Shaping a minibinder against a cupin mannose-6-phosphate isomerase

A protein surface that mixes nonpolar side chains with charged groups and exposed backbone poses a chemical problem: a partner must displace water while compensating for the hydrogen bonds that water supplied. The mannose-6-phosphate isomerase of Paracoccaceae, a member of the cupin superfamily, presents such a surface of strands and loops to a 65-residue minibinder. All structures here are computed, and every effect on binding is a model's judgement of the interface rather than a measurement.

Target sequence: MNKSVKITSPVEVLDHANFSHSVDKEVGVSTNVERFHRPWGFYETLMLGKRFQVKRIVVWPGRKLSLQCHLHRAETWVVVAGCAKVTIDVETKLLSENDFVRIPLGEVHRMENPGKTPMHLIEVQSGVYLGEDDIIRYEDDYGRI

Starting binder: MSIINEDGLYIYINPEPFKRGNKSYSEGEIWDEDEDEPKVYTFTIPLKAAKSFIKAIKLQIEEER

Modelled complex:
């Protein structure tokens, strides 16, 4: 049977809309949730409220996010699957599954997946301004500085 | 059953876990209670990670008092 072409919402036609390399046994989303793809993996916004935003973040093996800070929010990171190498200020920690760490407001931080499997992490942001433009990047393997 | 309700952040973790392979999982719901018709986001999360998630959020809320 011939397939008809249908225009879908801009979010649903993103490059990875029909593509999944991992079994989402670790954290799955059962509602319509927008996925934002990045060179290091992707994130999904699970909730955006007045003072809180919750994201699911997936980082591919060997990839890392930029070294960054935020002026208006603090964050908490909970490792759900895999392991995370976390930089906060000048300290680096290795977190295992079920570990969590807080990123105080203004602290320079980065997450990295030093492992061989996708790393799944839940990020809880809290603060008076949760816009995606609240970011200062210091090191970026992907040319976004 | 775990419920967090602070500053409009509402999180519910179903107390009945289910198994997938050799791991146990919980279903959860999260929404903004202050919305007139809040969109409920549902998710699944490993049982042990769910406990860490709830603890981490409670600590973060305490820090913002």
């Amino acid at each position: 049977m011939n397939k008809s072409v249908k225009i879908t919402s801009p979010v649903e036609v993103l490059d990875h809309a029909n593509f999944s390399h991992s079994v989402d046994k670790e954290v799955g989303v059962s509602t319509n949730v927008e996925r934002f793809h990045r060179p290091w993996g992707f994130y999904e916004t699970l909730m955006l409220g007045k003072r809180f935003q919750v994201k699911r973040i997936v980082v591919w093996p060997g990839r890392k996010l930029s070294l960054q800070c935020h002026l208006h929010r603090a964050e908490t990171w909970v490792v759900v699957a895999g392991c995370a190498k976390v930089t906060i200020d000048v300290e680096t920690k290795l977190l295992s599954e079920n570990d969590f760490v807080r990123i105080p407001l203004g602290e320079v931080h980065r997450m990295e997946n030093p492992g061989k499997t996708p790393m799944h992490l839940i990020e809880v942001q809290s603060g008076v301004y949760l816009g995606e433009d609240d970011i200062i990047r210091y090191e970026d393997d992907y040319g976004r500085i | 059953m775990s419920i967090i309700n602070e500053d409009g952040l509402y999180i519910y973790i179903n107390p009945e876990p289910f198994k997938r392979g050799n791991k146990s999982y919980s279903e959860g719901e999260i929404w903004d209670e202050d919305e007139d018709e809040p969109k409920v986001y549902t998710f699944t999360i490993p049982l042990k990670a769910a406990k860490s998630f709830i603890k981490a959020i409670k600590l973060q809320i305490e820090e913002e008092r």

Each mutant is built on the running best, initially the starting binder, and swaps always refer to binder residues.

In the Thr44 to Ser mutant, predicted recognition of the target is poorer. Thr44 lies on a strand and pairs with the backbone of target Gly28. The mutant cannot be placed reliably, so the cause is uncertain, and threonine stays.

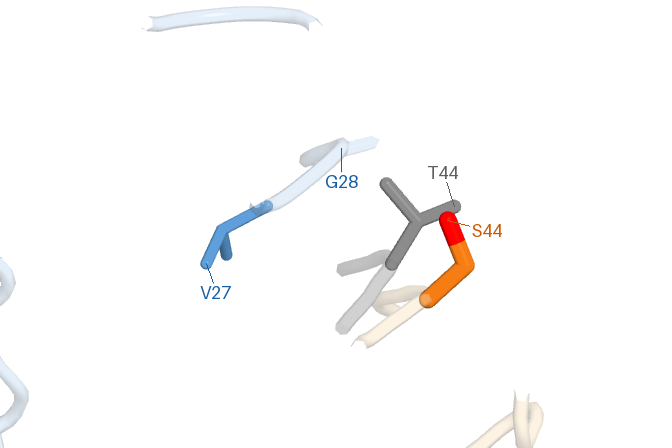
Thr44 to Ser beside target Val27 and Gly28, with the old side chain gray, the new one orange and target residues blue. Only one of the repeated predictions is pictured each time, with dashes for its possible hydrogen bonds; the text follows the consensus of the predictions, so the two can differ.

Modelling places Glu64 to Met, on the helix, about level with the running best. Glutamate forms a salt bridge with target Arg51 and a hydrogen bond with Ser126, whereas methionine rests against both and against Phe52. Nonpolar contact may offset the lost polar bonds, but the swap is not kept.

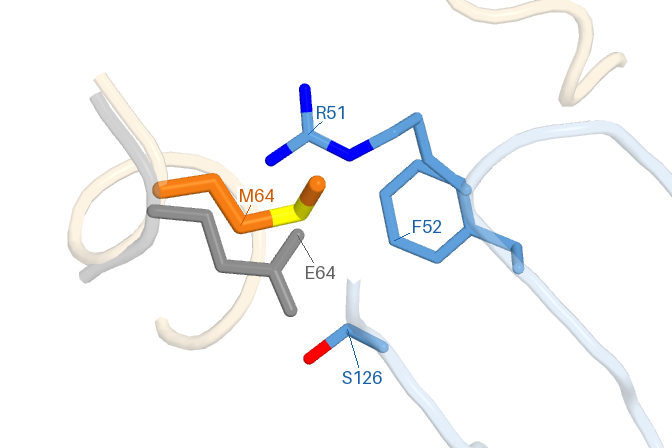
Glu64 to Met near target Arg51, Phe52 and Ser126, with the old binder laid onto the new pose.

With Phe53 to Tyr, interaction is expected to be strongly disfavoured. This helix residue lies against target Ile122 and Val124. No dependable structure emerges for the mutant, but burying a hydroxyl among these hydrocarbon side chains is probably costly.

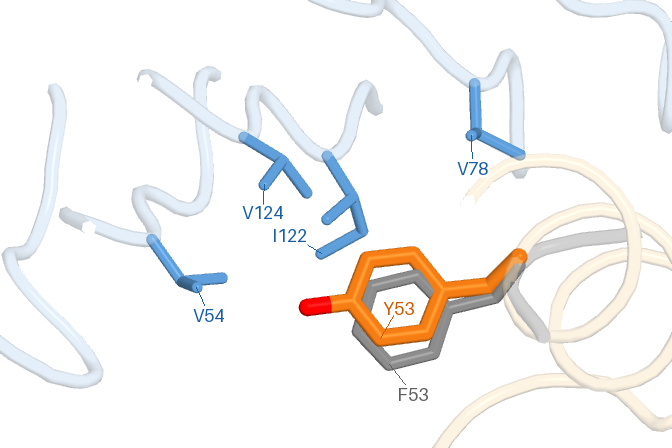
Phe53 to Tyr, laid onto the earlier pose, among target Val54, Val78, Ile122 and Val124.

Predicted binding after Leu9 to Ala is far worse than that of the running best. From its strand, leucine covers target Met47 and Phe52. The mutant's placement is uncertain, though a lone methyl group is presumably too short to do the same.

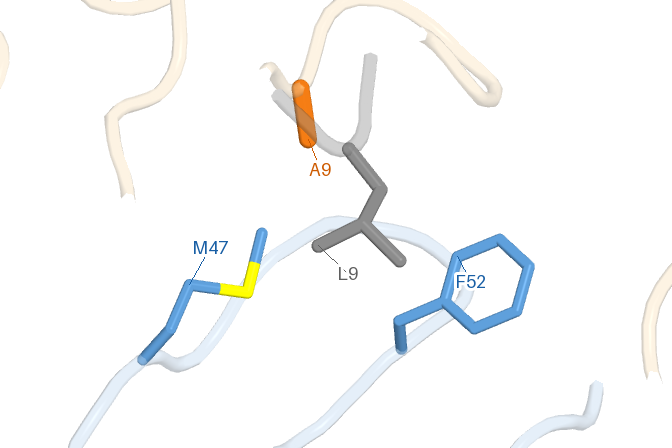
Leu9 to Ala, laid onto the earlier pose, beside target Met47 and Phe52.

With Trp31 to Phe and Asp32 to Asn included, the binder is predicted to outbind the running best. Either ring at strand position 31 only grazes target Met47. Binder Asp32 sits against target Gly49, while its replacement meets Met47 and hydrogen bonds to the Leu48 backbone. An amide can donate a hydrogen bond where a carboxylate cannot, which may help, although neither swap is tested alone. Both are carried forward.

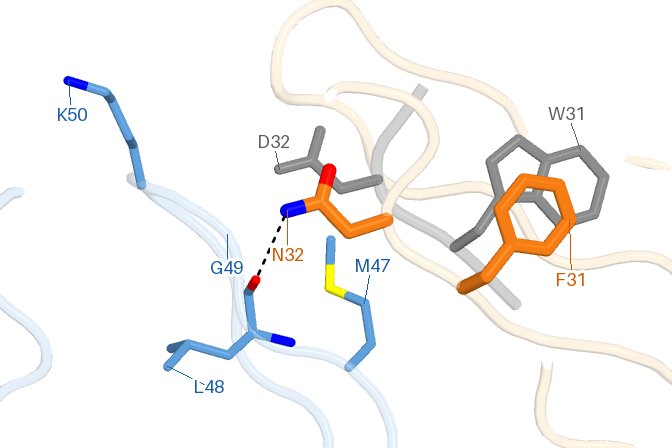
Trp31 to Phe and Asp32 to Asn beside target Met47, Leu48, Gly49 and Lys50.

Ile45 to Leu yields a binder computed to grip the target more firmly. This strand residue previously touched target Val80 and now also reaches Ile122, while the binder shifts and its Pro46 loses its packing against Val80. Branching farther from the backbone may suit this nonpolar patch. Leucine joins the running best.

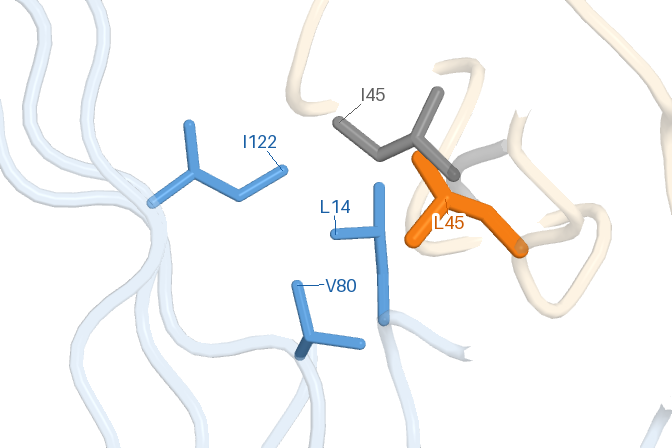
Ile45 to Leu among target Leu14, Val80 and Ile122.

In the Gln60 to Glu mutant, predicted recognition is far poorer. The helix glutamine hydrogen bonds to target Thr76, Ser126 and the Val124 backbone. Glutamate keeps the first two bonds and gains a salt bridge to Arg102, but loses the backbone bond, plausibly because it lacks a donor. The binder also moves, withdrawing its Ala56 and Leu59 from target Phe100.

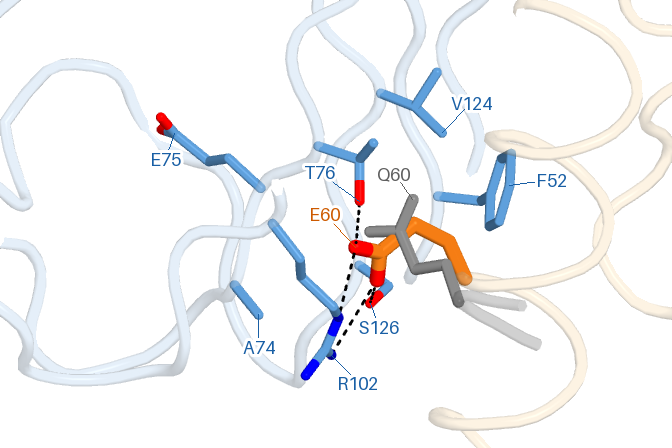
Gln60 to Glu with target residues including Thr76, Arg102, Val124 and Ser126.

Modelling puts Leu9 to Phe with Glu64 to Leu far below the running best. The original residues engage target Met47 and Phe52, and Arg51 and Ser126, respectively. The larger ring might crowd its site, but the mutant has no trustworthy structure and neither swap can be singled out.

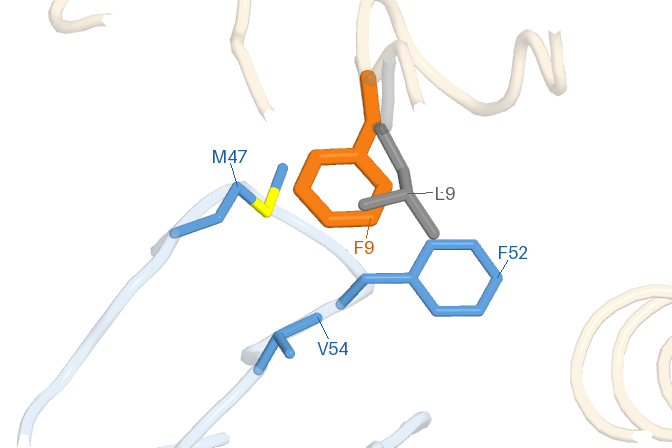
Leu9 to Phe, laid onto the earlier pose, near target Met47, Phe52 and Val54.

With Glu35 to Ser, interaction is expected to be essentially unaffected. The loop glutamate only brushes target Lys3 and Leu48, and serine finds no lasting partner, so there is apparently little to lose. A shift brings binder Phe43 against target Phe19, but the running best stands.

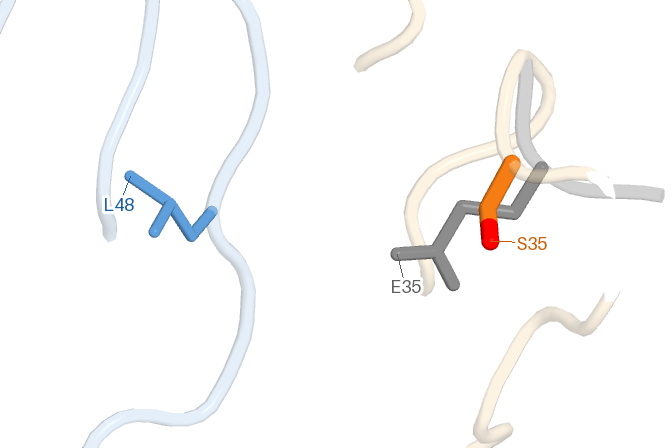
Glu35 to Ser near target Leu48.

Predicted binding after Lys23 to Asn is on par with that of the running best. The strand lysine's salt bridge to target Glu97 disappears as the binder shifts, and asparagine makes no steady contact. The ion pair seems to contribute little, although lysine is retained.

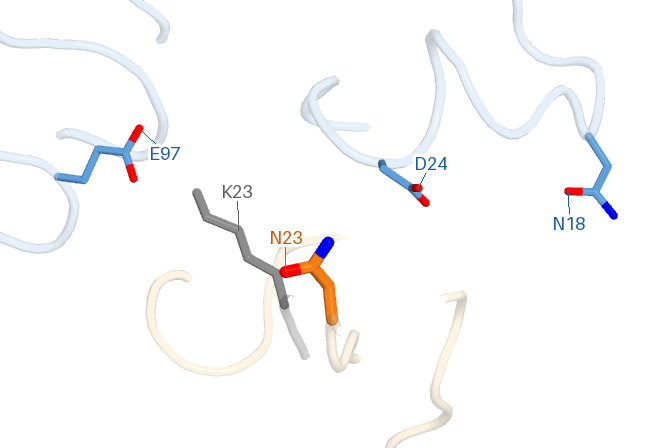
Lys23 to Asn near target Asn18, Asp24 and Glu97.

Carrying Thr42 to Glu, the binder is expected to track the running best closely. This strand position paired with target Ser30 at the start but has no stable contact at this stage. Glutamate merely skims Ser30 in a shifted pose and is not adopted.

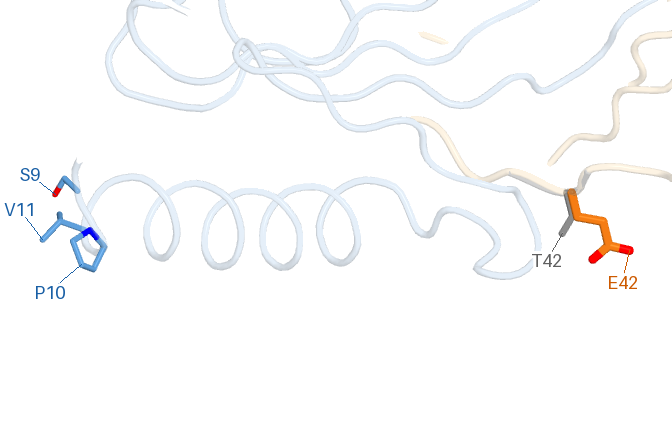
Thr42 to Glu with target Ser9, Pro10 and Val11.

Leu45 to Arg with Lys48 to Arg yields a binder predicted to grip far less firmly. Leu45 lies against target Val80 and Ile122, while Lys48, on the helix, hardly reaches target Asn98. A charge in the nonpolar patch is the likelier cause, but the swaps are not separated and the mutant's arrangement is unresolved.

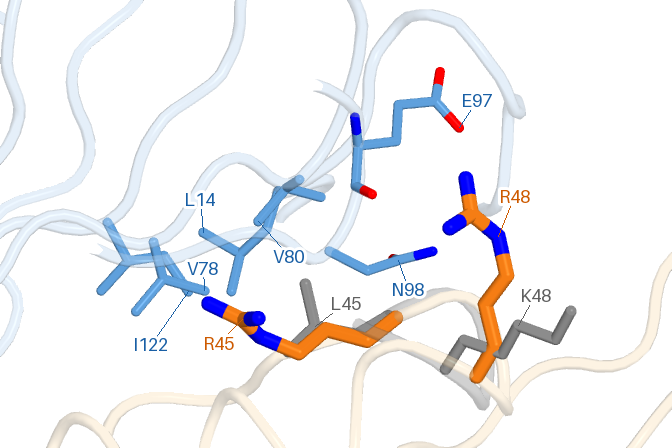
Leu45 to Arg and Lys48 to Arg, laid onto the earlier pose, near target Val80, Glu97, Asn98 and Ile122.

In the Lys39 to Ser mutant, computed recognition is far poorer. The loop lysine makes only glancing contact with target Thr31 and Asn32, and the mutant cannot be positioned with confidence. These contacts do not explain so large a loss.

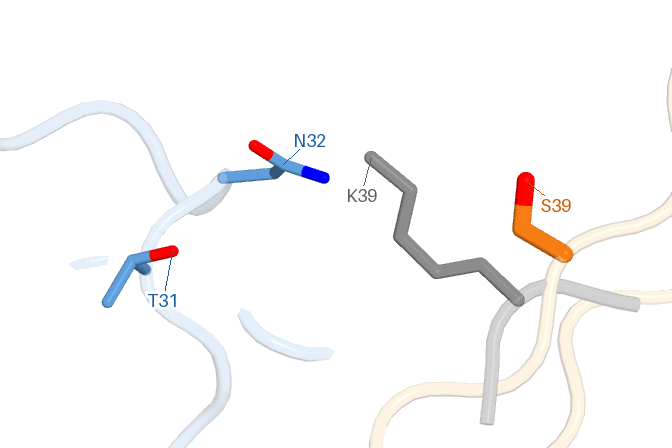
Lys39 to Ser beside target Thr31 and Asn32.

Modelling places Arg20 to His roughly level with the running best. The strand arginine has no consistent partner, whereas histidine meets target Val11 and Leu14 as the binder moves. The added contact brings no evident advantage, and arginine stays.

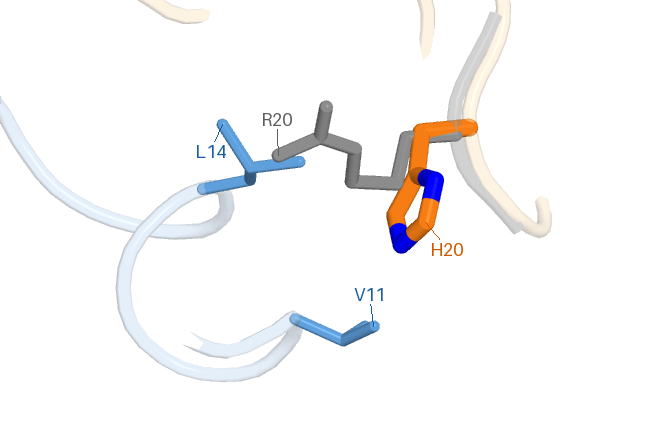
Arg20 to His near target Val11 and Leu14, with the old binder laid onto the new pose.

When Thr44 to Ser is made on the present running best, interaction is predicted to be favoured. Threonine here has no steady contact, but serine, in a shifted pose, restores backbone pairing with target Gly28. Binder Thr42 again pairs with target Ser30, and binder Tyr41 gains contact with target Asn32. Since the same swap fared worse when that pairing already existed, its value appears to depend on the intervening swaps. Serine is carried forward.

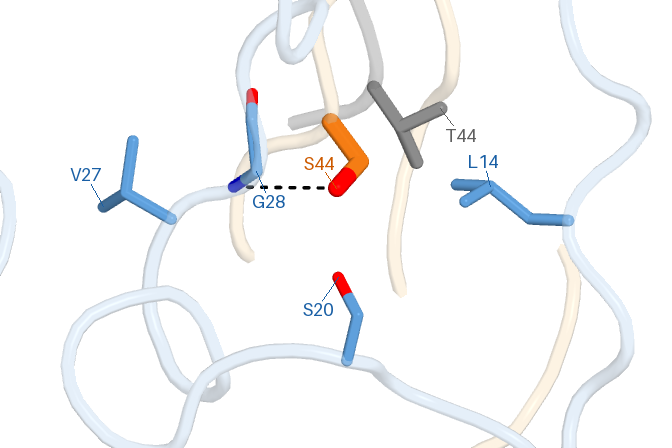
Thr44 to Ser with target Leu14, Ser20, Val27 and Gly28.

Predicted binding after Glu6 to Asp with Arg20 to Glu is worse than that of the running best. At strand position 6, the shorter aspartate nearly loses contact with target Phe52. Binder Arg20 now hydrogen bonds to the backbone of target Lys25, a bond glutamate does not replace. Either loss may matter, as may a shift that parts binder Leu45 from target Val27. A new salt bridge between binder Asp7 and target Arg51 apparently cannot compensate.

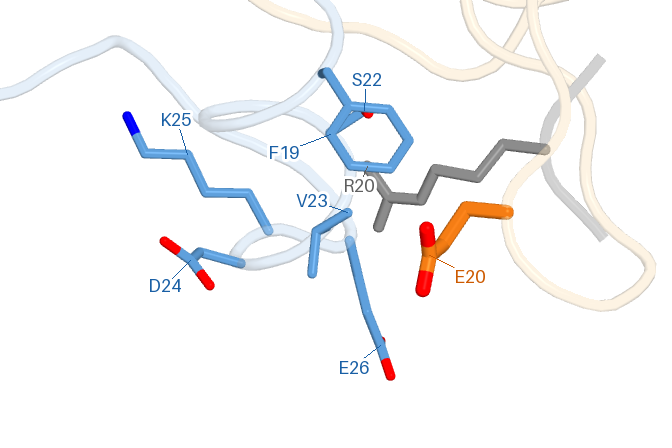
Arg20 to Glu near target Phe19 and the stretch from Ser22 to Glu26.

With Pro46 to Ile and Phe53 to Pro, the binder is expected to underperform the running best by a wide margin. Pro46, at the strand's end, lightly touches target Glu26 and Val80, while Phe53 covers target Ile122. No reliable complex emerges. Proline at 53 removes the aromatic ring and probably disturbs the helix, though the other swap may contribute.

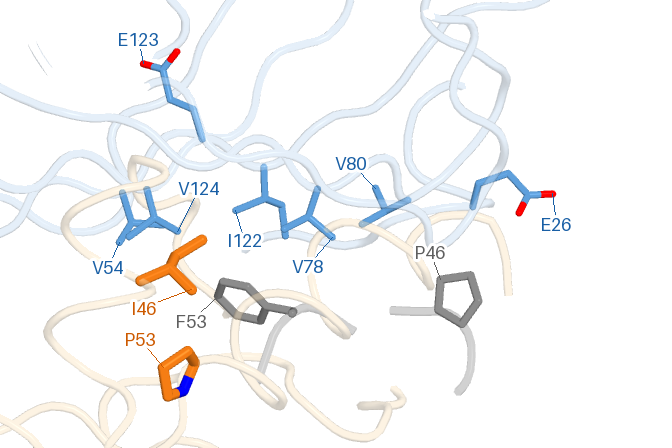
Pro46 to Ile and Phe53 to Pro, laid onto the earlier pose, near target Glu26, Val80, Ile122 and Val124.

Tyr41 to Asp yields a binder computed to grip far less firmly. The strand tyrosine spreads across target Ser30, Asn32, Val33 and Leu46, whereas aspartate scarcely reaches Val33, Thr45 and Leu46. Binder Thr42 also loses some hydrogen bonding to target Ser30. A short, charged group seems a poor cover for this partly nonpolar surface.

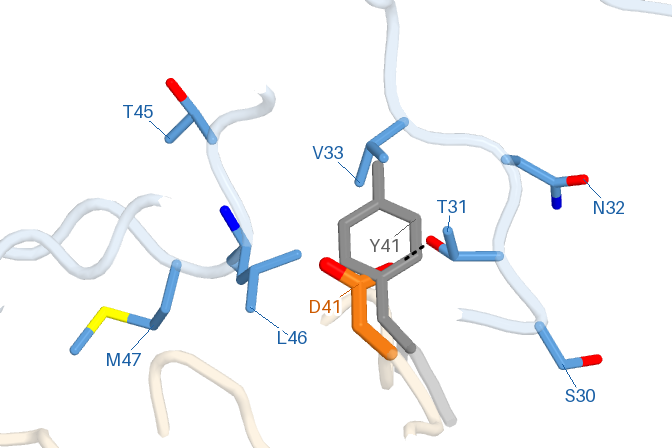
Tyr41 to Asp with target residues including Ser30, Asn32, Val33 and Leu46.

The best design overall combines Trp31 to Phe, Asp32 to Asn, Thr44 to Ser and Ile45 to Leu. Its interface is modelled with confidence, and its predicted binding is far better than that of the starting binder.

Final binder: MSIINEDGLYIYINPEPFKRGNKSYSEGEIFNEDEDEPKVYTFSLPLKAAKSFIKAIKLQIEEER

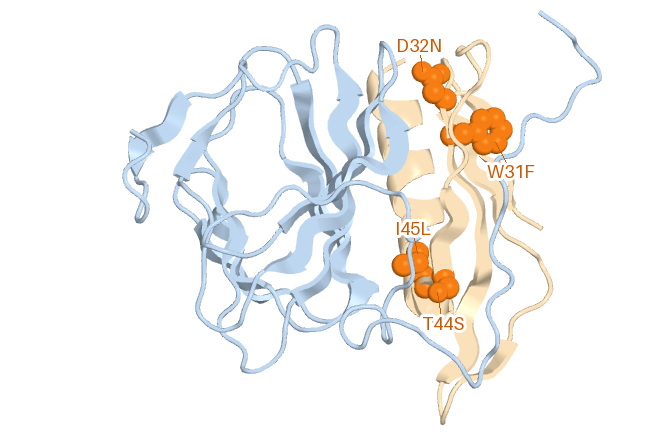
The final complex, with the target pale blue, the binder pale orange and side chains that differ from the start as orange spheres.

The predictions favour a binder that covers the target's nonpolar strands with well-fitted side chains: Leu9 against target Met47 and Phe52, Tyr41 against Val33 and Leu46, Leu45 against Val27 and Val80, and Phe53 against Ile122. They also favour hydrogen bonds to the target backbone, from a neutral amide at binder position 60 and from strand positions 42 and 44 to target Ser30 and Gly28. Binder Phe31 and Asn32 are supported as a pair, and Ser44 only alongside the other retained swaps.

On the binder, the predictions argue against shrinking Leu9, adding a hydroxyl to Phe53, placing an acid at 41 or 60 and, less certainly, placing a charge at 45 or proline in the helix. Lys39 is worth keeping, though the reason is unclear. Positions 20, 23, 35, 42 and 64 each tolerate the single swap tried, suggesting that nonpolar fit and backbone hydrogen bonds matter more here than individual salt bridges.